Nanobody design against a Bacteroidota potassium transporter component

The target is the potassium transporter peripheral membrane component from Bacteroidota, possibly a single domain of it.

Target sequence: MAGTDAEVIEFTVPPDARITRGTLRSMDFPKDAIVGGGTREGVPFIATGDTIIKAGDKVVVFTLPTAYDRLTKLFT

Starting nanobody, numbered sequentially along the chain like the target: QVQLQESGGGLVQAGGSLRLSCAASGSVRVILYAGWYRQAPGKQRELLASILVGGSTNYADSVKDRFTISRDNAKNTVYLQINSLKPEDTAVYYCNSFILTPGGKVDQYWGQGTQVTVSS

Computed backbone of the complex, before any changes:
Amino acid sequence: MAGTDAEVIEFTVPPDARITRGTLRSMDFPKDAIVGGGTREGVPFIATGDTIIKAGDKVVVFTLPTAYDRLTKLFT
Amino acid sequence: QVQLQESGGGLVQAGGSLRLSCAASGSVRVILYAGWYRQAPGKQRELLASILVGGSTNYADSVKDRFTISRDNAKNTVYLQINSLKPEDTAVYYCNSFILTPGGKVDQYWGQGTQVTVSS
């Protein structure tokens, strides 16, 4: 098992998560992770720097395990 | 699916100690975050301590000298050691976790709570 392999992970966004507090561009995202998009109430979207994530969104992230802590802080 | 089970609560005299456990069972690949909260009757739920998969910990100022969070990844269990207990520590203690499952999904889970009662 390679501990540096990139993965696709889907986060369900809880209420009041840090990531909901502004645009993706305004977040200090780890360099080891990229938000690709997600679904909101079943409707898919592609993320851009102007996207604002909302509670209840399912957000798809391409990430290395080295980013897990910083990602978790944004989604909690 | 995934379930969290708290244990270790009970009745203890002031000055005593307890170790609370939060065992995660089911389809657990990684516990990304675990937090211990408490709620006393008529009060808002408060975060006491948290731990990330990378080992970073955080503590509320009110408990930082008396409480210690730790984790045992092999057992999928998170612990809260609570020392020098005071009557004002009486509350239901809850475990909260964000867990990555084998299907690549991260969701939030809560335990049912364990009662801690500190008598003077």

Every structure and outcome described here is a model's prediction, and none is an experimental result.

The first design makes R29F in CDR1, where the binder's Arg29 forms a salt bridge with the target's Glu7. In this model, the mutation appears to leave the binder far worse at binding. The complex cannot be placed reliably, so the new contacts are unknown. Phenylalanine cannot pair with a carboxylate, which probably accounts for part of the loss. The starting sequence remains the incumbent, the best design so far.

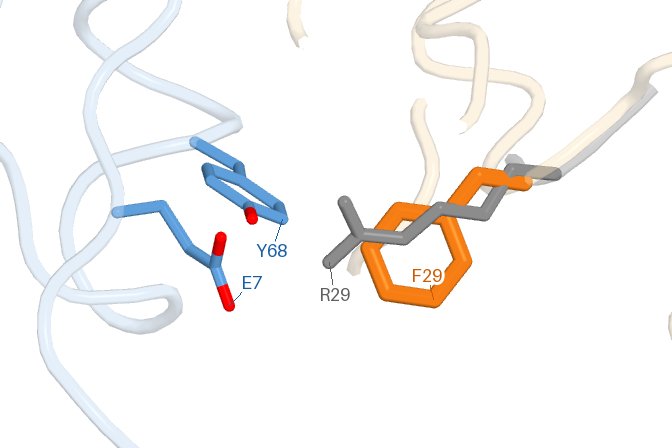
R29F near the target's Glu7 and Tyr68, with the old side chain in gray, the new one in orange and target residues in blue. In every panel, a dashed line is a polar contact in that particular model; the text counts only contacts that most of the models share.

L52M changes a CDR2 leucine that rests against the target's helix at Asp69, Thr72 and Lys73. Placed in the incumbent, it seems strongly unfavorable to predicted binding and is dropped. No dependable binding mode emerges. Methionine is also hydrophobic, so its longer, unbranched shape may be the problem.

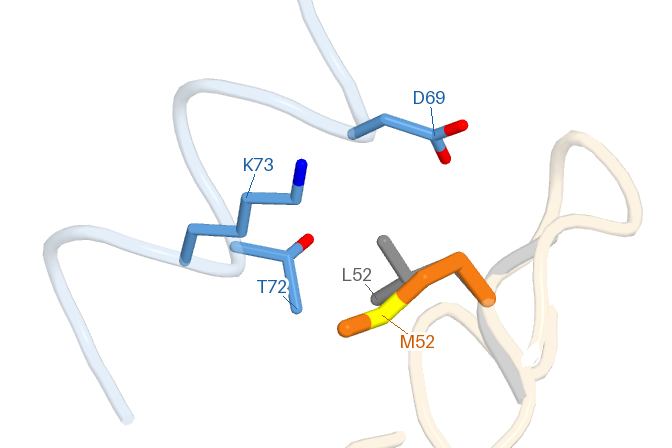
L52M laid onto the incumbent's pose, with the target's Asp69, Thr72 and Lys73.

L100V+V106W alters CDR3. The binder's Leu100 contacts the target's Ile9, while Val106 lies against the target's Phe11 and makes backbone hydrogen bonds with Glu10 and Thr12. Under this pair, predicted affinity falls sharply, and the incumbent stays. The binder's position becomes uncertain. Tryptophan might crowd the backbone pairing, or valine might fall short of Ile9, but the effects cannot be separated.

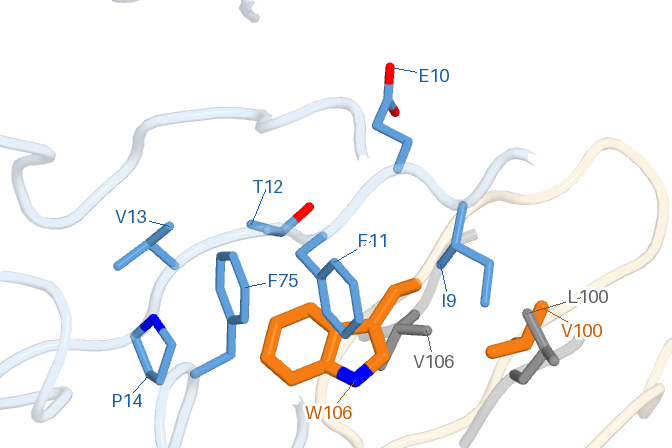
L100V+V106W beside the target's stretch from Ile9 to Pro14 and its Phe75.

G104W replaces a CDR3 glycine whose backbone hydrogen-bonds to that of the target's Glu10. For this binder, it greatly hinders predicted binding and is discarded. The model settles on no trustworthy arrangement. A bulky indole may not fit where the two backbones approach so closely.

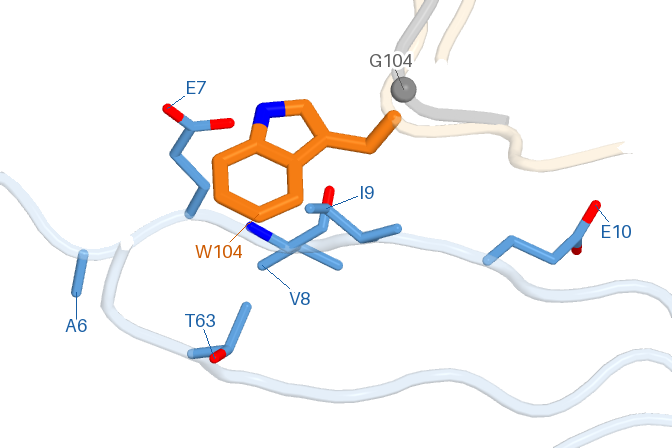
G104W laid onto the incumbent's pose, with the target's Ala6 through Glu10 and Thr63.

G54K replaces a CDR2 glycine that hydrogen-bonds through its backbone to the target's Asp69. The substitution enhances predicted affinity, and this design becomes the incumbent. Lys54 now lies against Asp69, and the binder's neighboring Val53 gains a backbone hydrogen bond to that residue. A positive side chain plausibly suits this acidic spot, although no salt bridge appears.

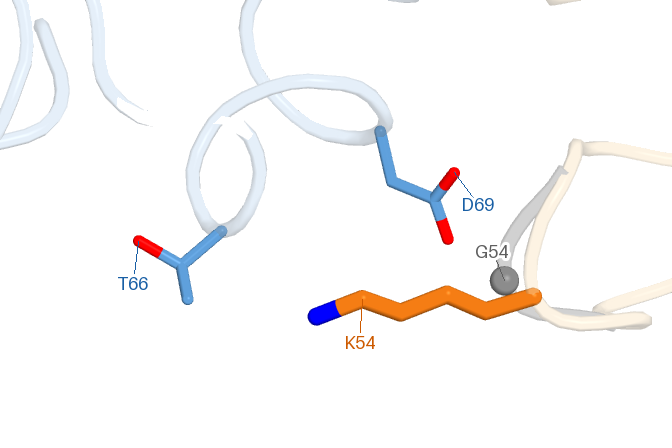
G54K with the target's Thr66 and Asp69.

L52D+F98I changes the leucine on the target's helix along with Phe98, a CDR3 residue touching the target's Pro14 and Thr76. The pair appears to leave the modelled binder much worse at binding, so neither is kept. Asp52 sits close to the like-charged target Asp69, and Ile98 meets the target's Thr72 and Thr76. The binder's Val53 loses its hold on the helix and Arg29 loses a hydrogen bond to the target's Tyr68, while Leu100 reaches Tyr68 and Lys105 forms a salt bridge with the target's Glu10. Repulsion from Asp69 is a likely cause, though Ile98 may contribute.

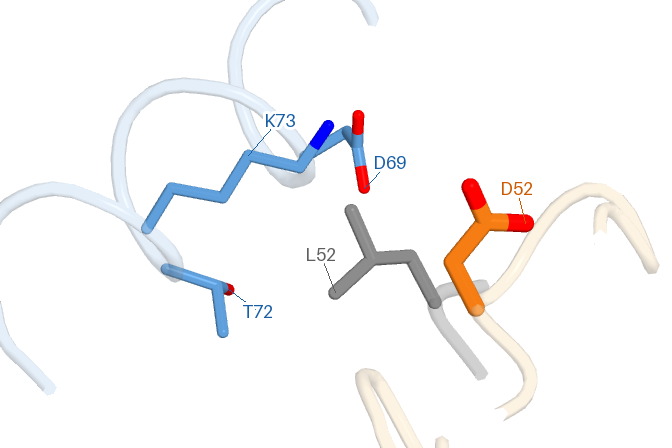
L52D with the target's Asp69, Thr72 and Lys73.

L32I changes a CDR1 leucine that sits against the target's Phe11 and Tyr68. In the incumbent, it seems highly unfavorable to predicted binding and is rejected. The resulting structure is too uncertain to read contacts from. Isoleucine branches closer to the backbone, which may spoil the fit against these aromatic rings.

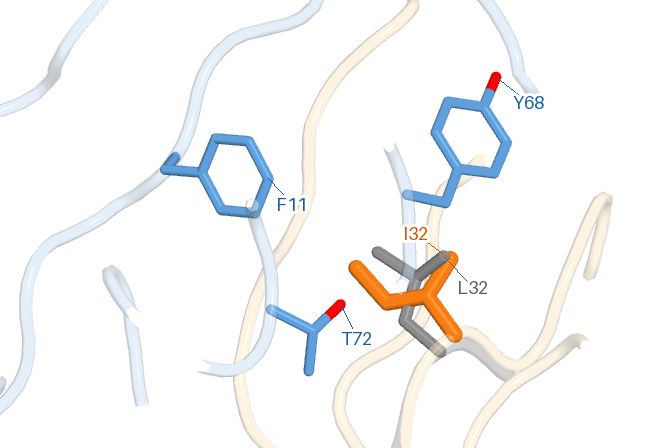
L32I with the target's Phe11, Tyr68 and Thr72.

L52I makes the same swap at the binder leucine spanning the target's Asp69, Thr72 and Lys73. Predicted affinity goes down, and the incumbent stands. Ile52 reaches only Asp69, and the binder's Val53 leaves the target's Tyr68 as Leu100 moves onto it. Leucine's outline seems to cover this helix better than its isomer's does.

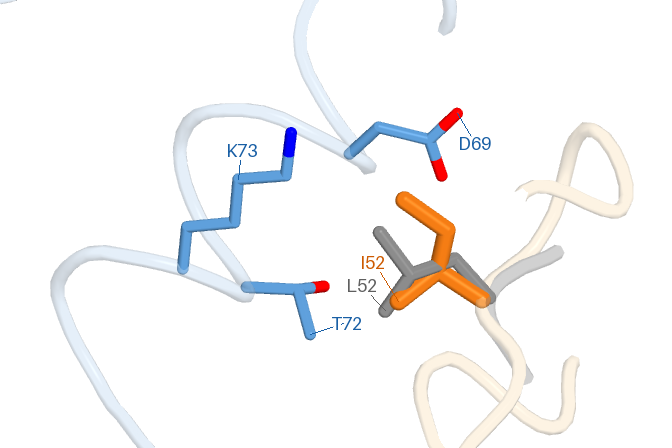
L52I with the target's Asp69, Thr72 and Lys73.

F98L trims the CDR3 ring that touches the target's Pro14 and Thr76. For this binder, it helps predicted binding and is carried forward with G54K. Leu98 keeps Thr76 and trades Pro14 for the target's Phe75. In CDR1, Leu32 gains the target's Thr72 and Tyr33 gains Thr76, suggesting that the smaller side chain lets the binder settle closer to the helix.

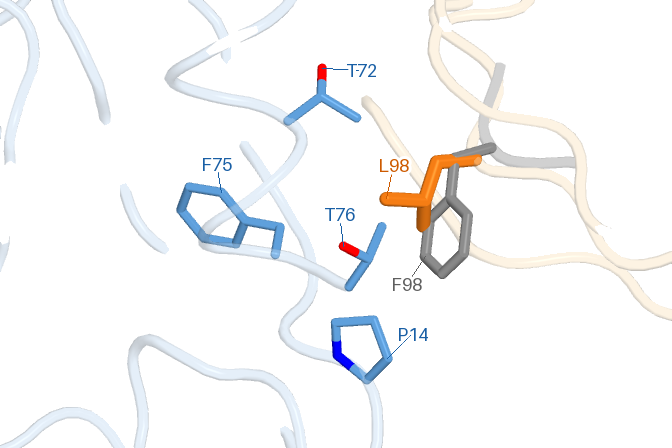
F98L with the target's Pro14, Thr72, Phe75 and Thr76.

Y33N+V53A shrinks the binder's Tyr33, which touches the target's Thr76, and Val53, which contacts the target's Tyr68 and bonds through its backbone to Asp69. The combination greatly reduces predicted affinity and is set aside. Asn33 shifts to the target's Thr72, and Ala53 retains only the backbone bond. The binder's Val30 and Leu100 pick up Tyr68, but Leu32 loses the target's Phe11 and Thr72, and Leu98 loses Phe75. Reduced hydrophobic packing is a plausible cause, with neither mutation singled out.

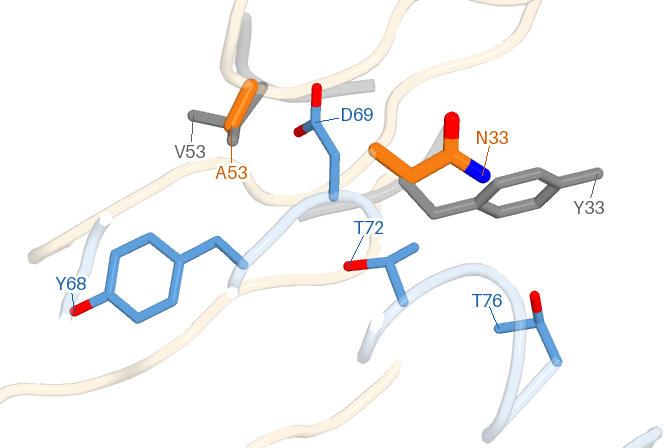
Y33N+V53A with the target's Tyr68, Asp69, Thr72 and Thr76.

V53L+G104N enlarges the binder's valine beside the target's Tyr68 and Asp69, and the glycine paired with the backbone of the target's Glu10. In this model, the pair appears to leave the binder better at binding, and both mutations join the incumbent. Leu53 keeps valine's contacts. Asn104 preserves the Glu10 pairing, adds a hydrogen bond to the backbone of the target's Val8 and rests on Ile9. A small amide is well suited to an exposed strand backbone, though Leu53 may share the credit.

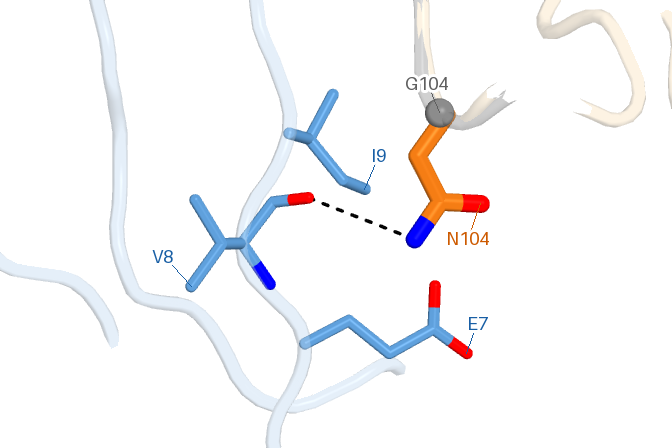
G104N with the target's Glu7, Val8 and Ile9.

Y33Q+N104R replaces the binder's tyrosine on the target's Thr76 and the asparagine engaging the target's Val8, Ile9 and Glu10. Together they seem unfavorable to predicted binding and are not adopted. Gln33 moves to the target's Thr72, and Arg104 holds only the Glu10 backbone bond. The binder's Leu32 loses the target's Phe11, while Leu98 exchanges Phe75 for Thr72. The cost could arise at either site.

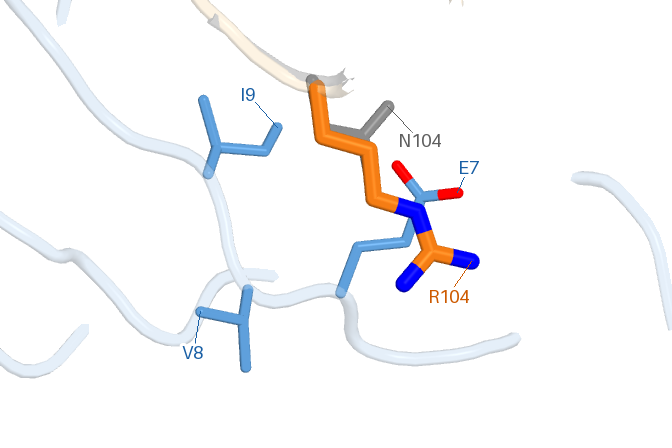
N104R with the target's Glu7, Val8 and Ile9.

K54V replaces the binder lysine that leans on the target's Asp69 and now also bonds to it through the backbone. Under this mutation, predicted affinity drops steeply, so lysine stays. Val54 makes the same contacts, which leaves the result unexplained by them. Lost charge attraction could matter, as could strain from a beta-branched residue at a position that first held glycine.

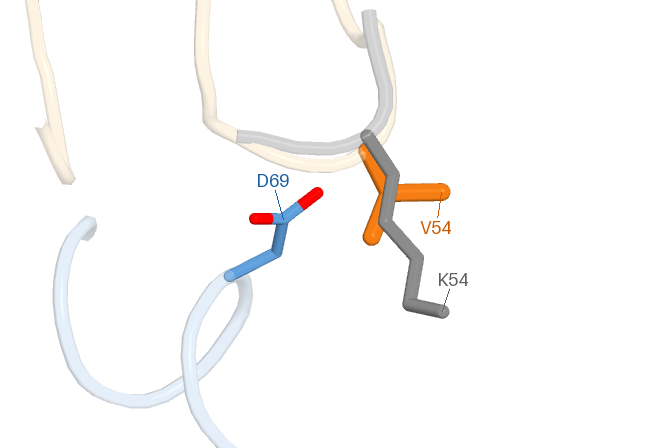
K54V with the target's Asp69.

Y33H+L52V changes the binder's ring on the target's Thr76 and its leucine across Asp69, Thr72 and Lys73. The pair hinders predicted binding and is dropped. His33 still touches Thr76, but Val52 misses Thr72, and the binder's Leu32 loses the target's Phe11. Valine may be too short for the site, although histidine's part is not isolated.

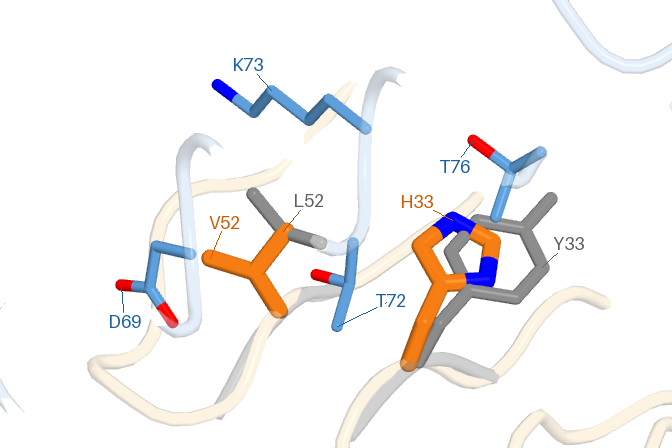
Y33H+L52V with the target's Asp69, Thr72, Lys73 and Thr76.

R29Q+L32W replaces the binder's salt-bridge partner for the target's Glu7 and the leucine against the target's Phe11 and Tyr68. These substitutions reduce predicted affinity, leaving the incumbent in place. Gln29 makes no lasting contact, while Trp32 keeps both aromatics and adds the target's Ile9. The binder's Leu100 cedes Ile9 as Val106 gains it, Tyr33 gains the target's Thr72, and Lys54 loses its backbone bond to Asp69. The added bulk may disturb neighbors, or simply fail to repay the lost salt bridge.

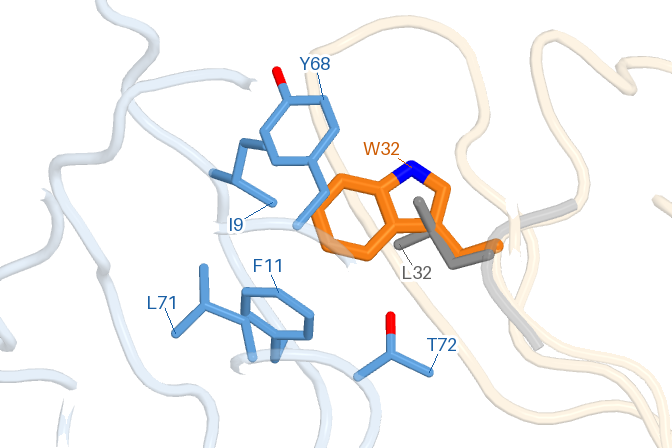
L32W with the target's Ile9, Phe11, Tyr68, Leu71 and Thr72.

L52S puts a small polar residue where the binder's leucine covers the target's Asp69, Thr72 and Lys73. It appears to leave the modelled binder worse at binding and is not kept. Ser52 only grazes Asp69. The binder's Tyr33 gains Thr72, but Leu32 loses the target's Phe11 and Lys54 its backbone bond to Asp69. Serine probably leaves too much of the helix uncovered.

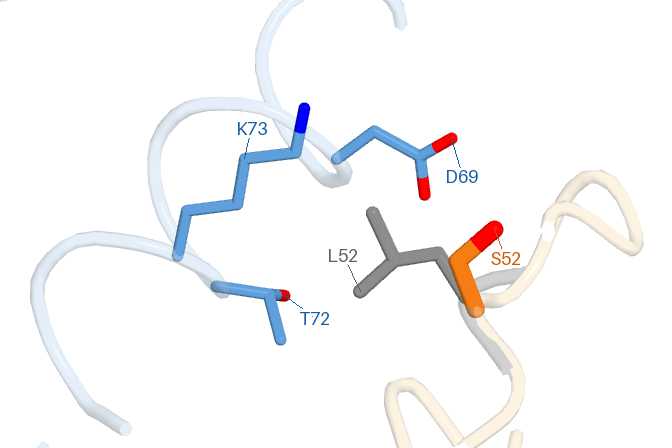
L52S with the target's Asp69, Thr72 and Lys73.

R29Y+N104L changes the binder's arginine paired with the target's Glu7 and its asparagine along the target's Val8, Ile9 and Glu10. In the incumbent, the pair seems unfavorable to predicted binding and is discarded. Tyr29 finds no stable partner, and Leu104 retains just the Glu10 backbone bond. Each mutation removes a polar interaction, so both may contribute.

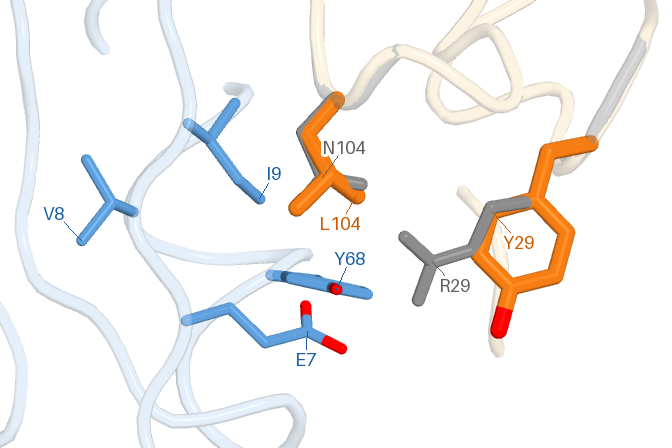
R29Y+N104L with the target's Glu7, Val8, Ile9 and Tyr68.

L98F restores the original ring where the binder's leucine meets the target's Phe75 and Thr76. Predicted affinity goes down, and leucine is retained. Phe98 returns to the target's Pro14 and Thr76. The binder's Gln108 loses Pro14 and Leu32 loses the target's Phe11, although Tyr33 gains Thr72. This agrees with F98L and suggests that the ring interferes with nearby packing.

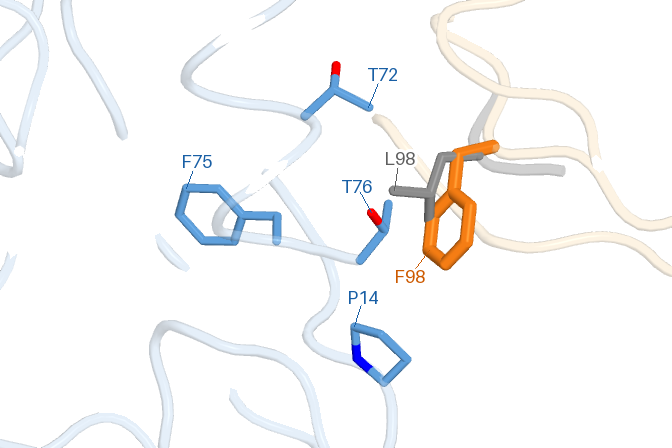
L98F with the target's Pro14, Thr72, Phe75 and Thr76.

N104V changes only the binder asparagine that bonds to the backbones of the target's Val8 and Glu10 and touches Ile9. For this binder, it hinders predicted binding, and the incumbent holds. Val104 keeps the Glu10 bond but loses Val8 and Ile9. As a single mutation, it supports the inference that the asparagine side chain itself is useful.

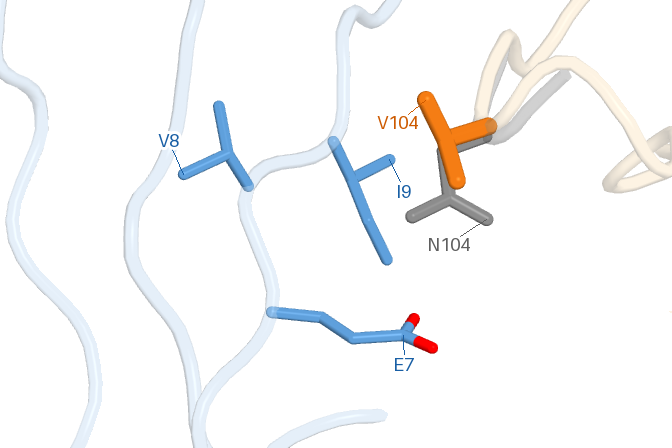
N104V with the target's Glu7, Val8 and Ile9.

The best design overall carries V53L+G54K+F98L+G104N. It is predicted to bind far better than the starting nanobody, and its interface is modelled with confidence.

Final sequence: QVQLQESGGGLVQAGGSLRLSCAASGSVRVILYAGWYRQAPGKQRELLASILLKGSTNYADSVKDRFTISRDNAKNTVYLQINSLKPEDTAVYYCNSLILTPGNKVDQYWGQGTQVTVSS

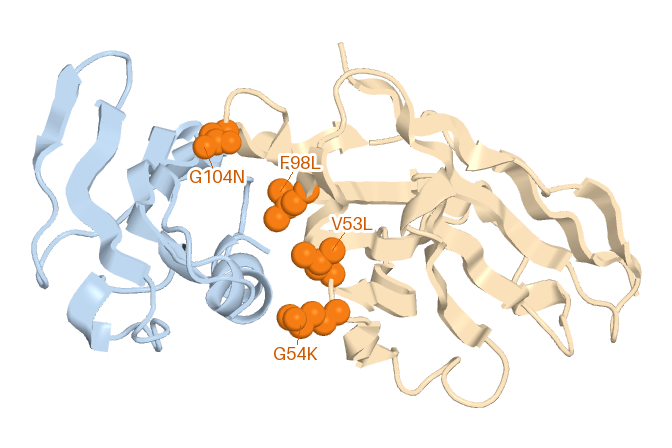
The final complex, with the target in pale blue, the binder in pale orange and the side chains that differ from the start as orange spheres.

The predictions favor a binder that grips both the target's strand from Glu7 to Thr12 and its helical face from Tyr68 to Phe75, with the adjoining Thr76. Along the strand, they favor keeping the backbone pairing of the binder's Asn104 and Val106 with the target's Glu10 and Thr12, and the small amide at 104 that can reach the Val8 backbone. The binder's Arg29 supplies a positive charge for the target's Glu7, and every design replacing it fares worse. Leu100 on the target's Ile9 and Asp107 bonded to Thr12 complete this side, though neither is tested alone.

Around the helix, the predictions favor leucine at binder position 32 against the target's Phe11 and Tyr68, at 52 across Asp69, Thr72 and Lys73, and at 98 against Phe75 and Thr76. They also favor lysine at 54 beside the target's Asp69. Leucine at 53 on Tyr68 and tyrosine at 33 on Thr76 belong to the preferred set, with support only from combined mutations.

The predictions argue against an acidic residue facing the target's Asp69, tryptophan in the paired stretch of CDR3, a phenyl ring at binder position 98, and beta-branched residues at 32, 52, 54 or 104. Even conservative replacements for the binder's Leu32 and Leu52 lower predicted binding, so side-chain shape seems to matter there as well as hydrophobicity.